User: What surface does this minibinder cover on its target, a metal-sulfur cluster assembly factor from Coprothermobacter?

Target sequence: MEVYVVEFKPLYKQDAKSEEEMKVFEALEGVIDPEIGFDVVNLGLIYGLEVTDQSVNVKMTMTFAGCPLMDYMVSQVREILKSLAIRPEVNVDLVFEPAWTPEFINPAIMNPEAAK

Starting binder, 76 residues: SEEEEELEIRKEVLRLMLEVLSIRQDQDEEYRRENGPSGGASMRTRRRDWRAQRRKARPYLRRYQRLLREYRRMQQ

Expert: Its two helices lie across three stretches of the target: the loop from Asp33 to Phe38, the region from Thr63 to Met70, and the C-terminal segment from Phe96 onward. The surface mixes acidic side chains, hydrophobic patches and exposed backbone. The structures and binding effects described here may be plausible, but all are computed and none is measured.

User: In the binder's second helix, Arg46 rests against the target's Ala65. What does R46H do?

Expert: It is predicted to be harmful, so the starting design remains the running best. Histidine meets the target's Gly66 instead. The binder's Arg24 gains a salt bridge to the target's Asp33, but the first helix loses several contacts with the target's Pro112. A short, rigid ring may fit here less easily than a flexible chain.

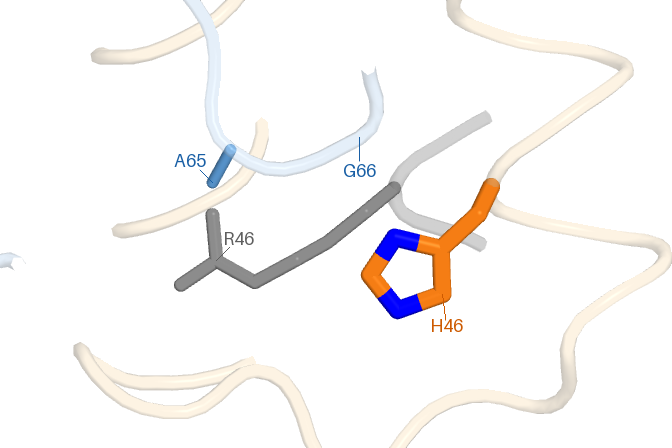
R46H beside the target's Ala65 and Gly66, with the old side chain gray, the new one orange and target residues blue. Each close-up shows one of several predicted models, with close polar atoms joined by dashes; some don't hold up in repeat predictions, and the text doesn't count them.

User: The binder's Tyr64 lies against the target's Ile36 and hydrogen-bonds to its backbone. How does Y64R fare?

Expert: Predicted affinity falls sharply, and the replacement is dropped. The arginine variant cannot be placed reliably on the target, so its contacts are unknown. Tyrosine probably suits this spot because it covers a hydrophobic side chain while bonding to the backbone beside it.

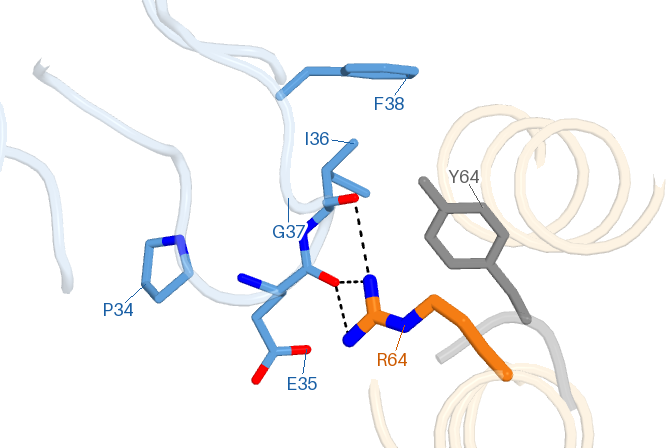
Y64R with the target's loop from Pro34 to Phe38.

User: What about D49H, where the binder's aspartate touches the target's Phe64?

Expert: This design is expected to be a stronger binder and becomes the running best. Histidine keeps the contact with Phe64, and a ring is plausibly a better neighbor for it than a carboxylate. The first helix loses some contacts with the target's Met110 and Pro112, evidently without cancelling the gain.

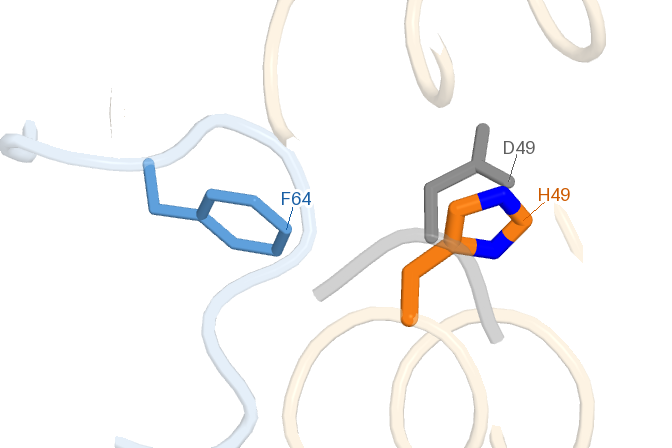
D49H next to the target's Phe64.

User: The binder's Leu61 sits against the target's Glu35. What happens with L61Y?

Expert: Predicted affinity is about the same, and Leu61 stays. Tyrosine also leans on Glu35 without adding a hydrogen bond, so the larger side chain seems to offer nothing extra.

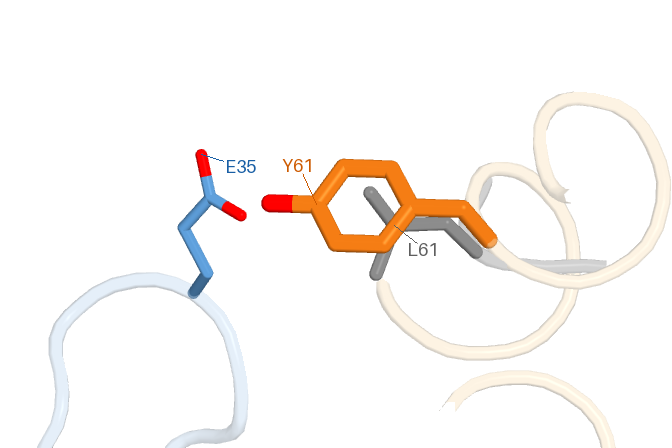
L61Y next to the target's Glu35.

User: Arg24, in the binder's first helix, forms a salt bridge with the target's Glu35, hydrogen-bonds to Thr63 and contacts Phe64. How does R24Y compare?

Expert: It is computed to be strongly unfavorable and is not kept. Tyrosine hydrogen-bonds to Glu35, but the salt bridge and the contacts with Thr63 and Phe64 are gone. A neutral ring apparently cannot replace a long, positive side chain beside this acidic loop.

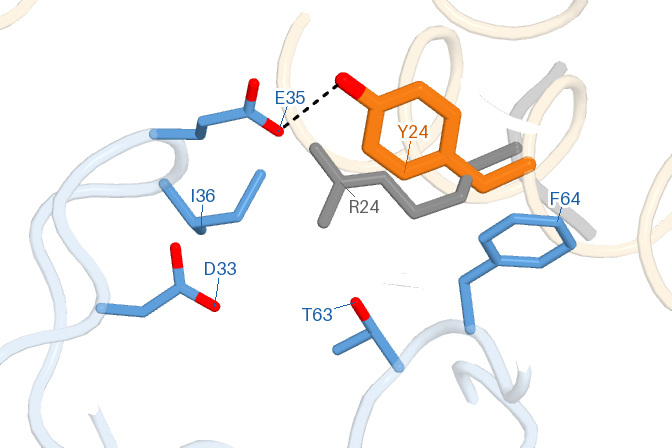
R24Y among the target's Asp33, Glu35, Ile36, Thr63 and Phe64.

User: The binder's Arg32 bonds to the backbone of the target's Phe96, pairs with Glu97 and touches Ala99. What comes of R32F?

Expert: The design is expected to be a weaker binder, so Arg32 stays. Phenylalanine gives up those partners for the target's Ala65, which the binder's Asp28 now also touches, and the binder's Gln25 loses its hydrogen bond to the target's Thr101. The new packing probably cannot repay the lost polar interactions.

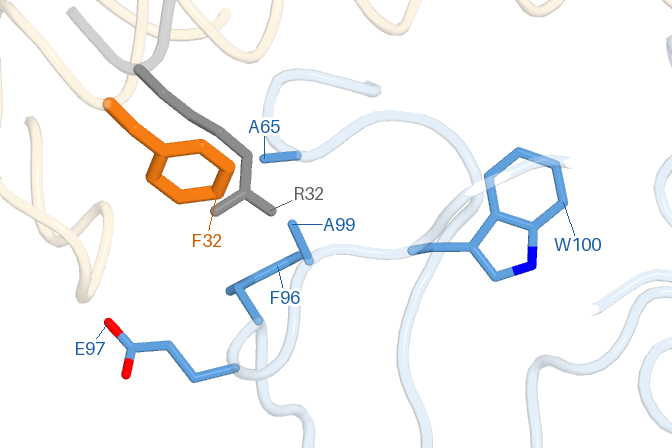
R32F with the target's Ala65, Phe96, Glu97, Ala99 and Trp100.

User: The binder's Arg10 hydrogen-bonds to the backbone of the target's Ile109 and contacts Pro112 and Ala115. What is the effect of R10Y?

Expert: It is predicted to be helpful and joins D49H in the running best. Tyrosine preserves the bond to Ile109 and the contact with Pro112. The binder's Met17 regains the target's Met110, while its Gln25 slips away from the target's Pro102. Arginine had no salt bridge to lose here, and an aromatic ring may sit better against proline.

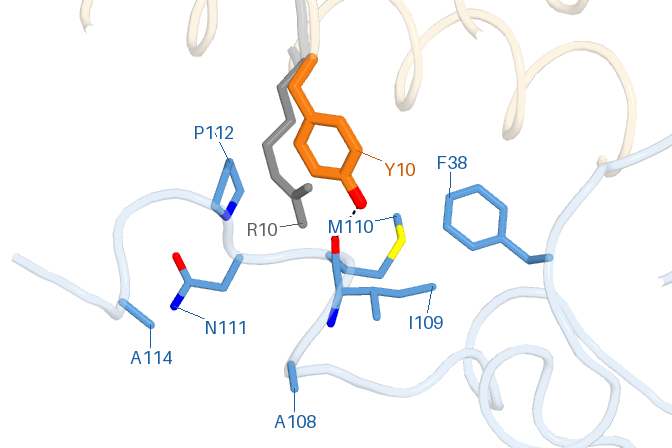
R10Y with the target's Phe38, Ala108 to Pro112, and Ala114.

User: The binder's Ser22 has no lasting contact with the target. Does S22R change anything?

Expert: The replacement is predicted to be harmless but brings no gain, so it is left out. Arginine finds no steady partner either, which suggests the position lies outside the interface.

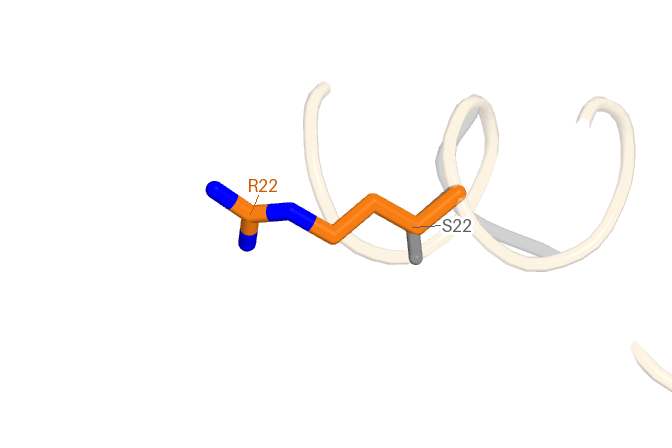
S22R, with no target residue near enough to be drawn.

User: In the running best, the binder's Arg46 contacts the target's Gly66 and Met70. What does R46Q do?

Expert: Predicted affinity hardly moves, and Arg46 is retained. Glutamine touches the target's Ala65, and other contacts are traded: the binder's Arg47 gains a bond to the backbone of the target's Gly66, for example, while the binder's Asp28 loses one to Ala65. Since glutamine is tolerated and histidine was not, flexibility may matter more here than charge.

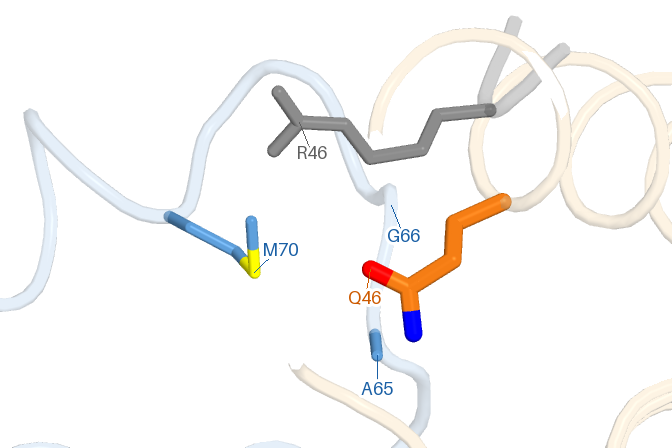
R46Q near the target's Ala65, Gly66 and Met70.

User: The binder's Arg24 still pairs with the target's Glu35, bonds to Thr63 and lies against Thr63 and Phe64. What about R24H?

Expert: Predicted affinity falls, and the running best stands. Histidine keeps only the hydrogen bond to Thr63. The binder's His49 also loses the target's Phe64, though contacts appear elsewhere with the target's Gly37 and Pro102. Like tyrosine, the mostly neutral histidine forms no salt bridge, which again points to arginine's charge and reach.

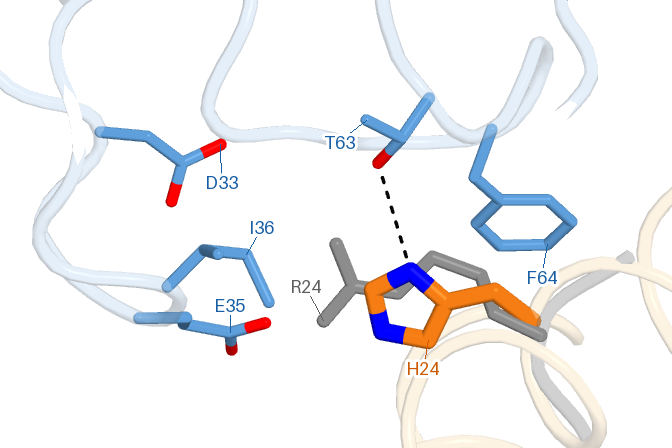
R24H among the target's Asp33, Glu35, Ile36, Thr63 and Phe64.

User: The binder's Gln27 is another neighbor of the target's Phe64. How does Q27F turn out?

Expert: It is computed to be neutral and is not adopted. The new ring only grazes Phe64, so proximity alone does not seem to produce useful aromatic packing.

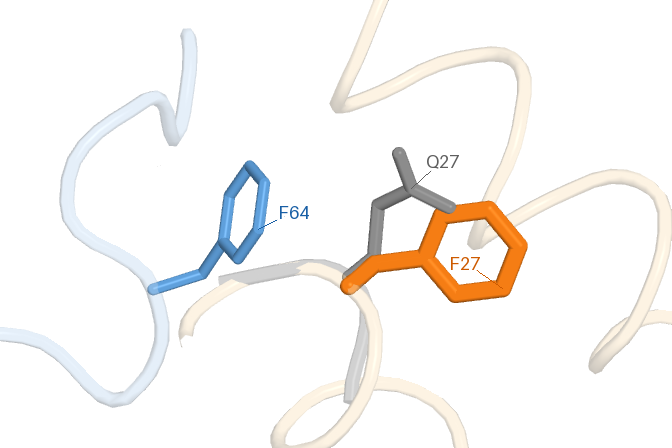
Q27F beside the target's Phe64.

User: Pro37, in the loop between the binder's helices, touches the target's Glu97. What follows from P37A?

Expert: The design is expected to bind about as well, and Pro37 stays. Alanine makes the same contact, suggesting that it does not depend on the proline ring.

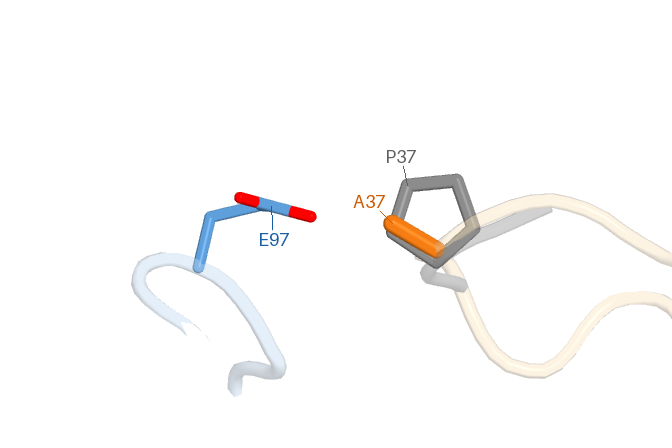
P37A beside the target's Glu97.

User: The binder's Leu7 touches the target's Pro112, its Asp28 touches the target's Phe64 and bonds to the Ala65 backbone, and its Gln53 now has no steady partner. What does L7R/D28S/Q53Y do?

Expert: Predicted affinity rises, and all three replacements enter the running best. Arg7 keeps Pro112 and adds a salt bridge to the target's Glu113. Ser28 preserves the aspartate's contacts without its charge. Tyr53 hydrogen-bonds to the target's Glu35 and lies against both Glu35 and Phe64. The binder's Arg24 also reaches the target's Asp33 and Ile36, while its Pro37 leaves the target's Glu97. Better charge matching and added packing could both contribute, but no single replacement can be credited.

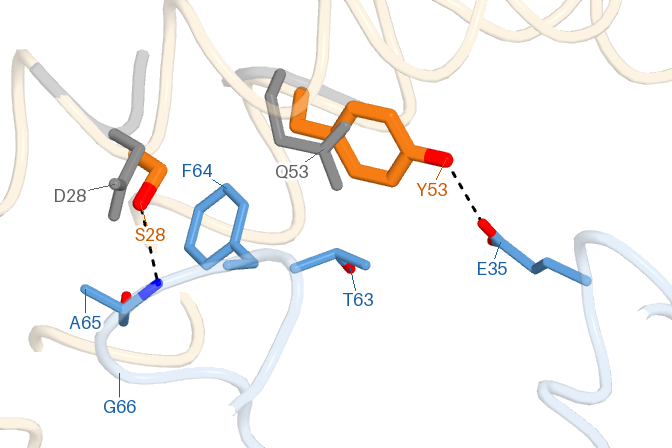
D28S/Q53Y with the target's Glu35 and Thr63 to Gly66.

User: The binder's Leu68 only brushes the target's Ile36, Gly37 and Phe38. What happens with L68Y?

Expert: Predicted affinity stays level, so Leu68 remains. Tyrosine settles against Gly37 and Phe38, but the binder's Arg72 loses its bond to the Gly37 backbone. The two effects may cancel.

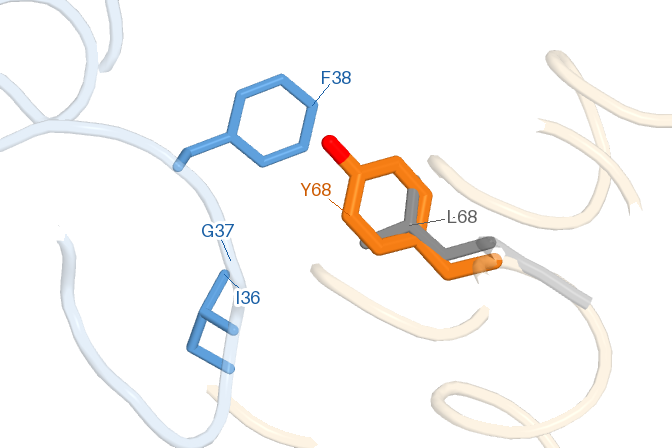
L68Y with the target's Ile36, Gly37 and Phe38.

User: Ser38, in the binder's loop, makes glancing contact with the target's Phe96. And S38Q?

Expert: It is predicted to make little difference and is not carried forward. Glutamine is longer, yet its contact with Phe96 is just as marginal.

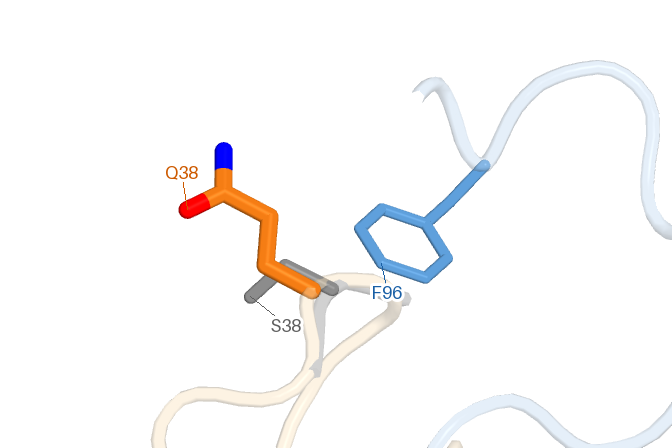
S38Q near the target's Phe96.

User: Consider R24D/Y31N/S38M. The binder's Arg24 pairs with the target's Asp33 and Glu35 and contacts Ile36, Thr63 and Phe64. Its Tyr31 covers the target's Ala65 and Gly66, and its Ser38 skims the target's Phe96.

Expert: This design is expected to be a much weaker binder and is set aside. None of the new side chains holds a steady contact. The binder shifts, losing contacts with the target's Ile36, Met110 and Pro112. An aspartate facing an acidic loop is a likely cause, though the other replacements may share responsibility.

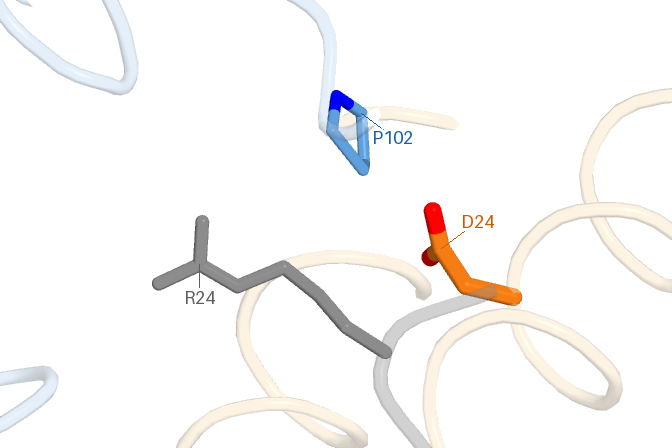
R24D with the target's Pro102, the old binder superimposed on the new pose.

User: The binder's Arg7 and Lys11 both touch the target's Pro112, Arg7 pairs with the target's Glu113, and Arg24 has the same partners as before. How does R7I/K11L/R24P fare?

Expert: The combination is computed to be highly unfavorable, leaving the running best unchanged. Ile7 and Leu11 still meet Pro112, but the Glu113 salt bridge disappears, and Pro24 retains only the target's Phe64. The binder's Ser28 loses its contacts too, and some new packing elsewhere does not compensate. Lost charge pairs and a proline straining the helix are plausible causes that cannot be separated here.

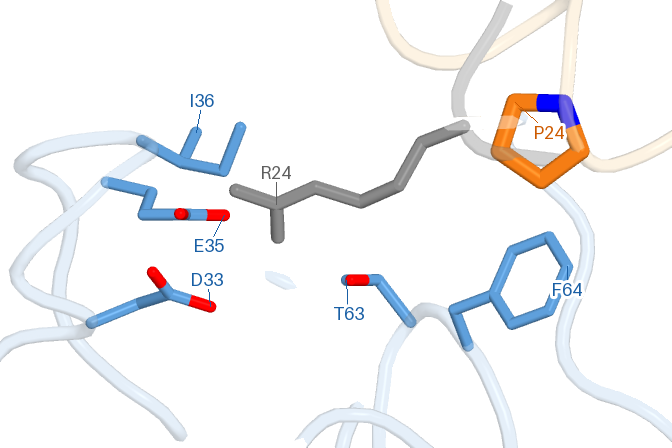
R24P among the target's Asp33, Glu35, Ile36, Thr63 and Phe64.

User: Which design is best overall?

Expert: The one carrying L7R/R10Y/D28S/D49H/Q53Y. It is expected to be a far stronger binder than the start, and its interface is modelled with confidence.

Its sequence: SEEEEEREIYKEVLRLMLEVLSIRQDQSEEYRRENGPSGGASMRTRRRHWRAYRRKARPYLRRYQRLLREYRRMQQ

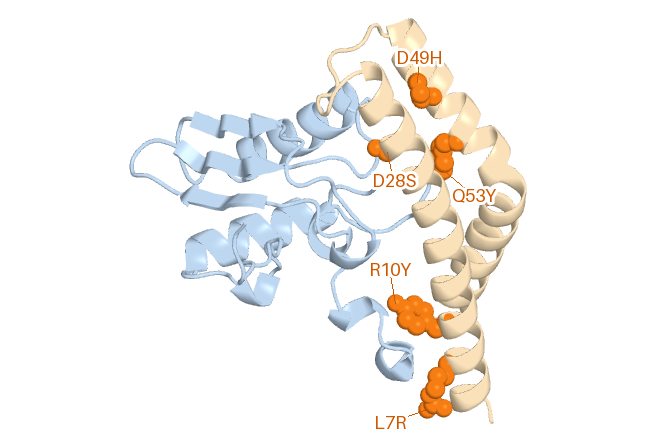
The whole final complex, with the target pale blue, the binder pale orange and side chains that differ from the start as orange spheres.

User: What does this target want from a binder?

Expert: The predictions favor long, positive side chains at its acidic sites: the binder's Arg24 for the target's Asp33 and Glu35, and Arg32 for the target's Glu97 and nearby backbone. They also favor rings that can hydrogen-bond, with the binder's Tyr64 at the target's Ile36 and Tyr10 at its Ile109 and Pro112. Beside the target's Phe64, histidine is preferred to aspartate at binder position 49. Arg7, Ser28 and Tyr53 are supported only as a group.

The binder's Leu14, Met17, Leu18 and Leu21 supply hydrophobic contact across the target's Ile36, Phe38, Trp100 and Met110, and its Trp50 covers the target's Phe64, Cys67 and Pro68, although none of these was varied. The replacements tried at binder positions 22, 27, 37, 38, 61 and 68 change little.

The predictions argue against replacing Arg24, since every design lacking it is expected to bind more weakly. They also disfavor phenylalanine at binder position 32, histidine at 46 and arginine at 64.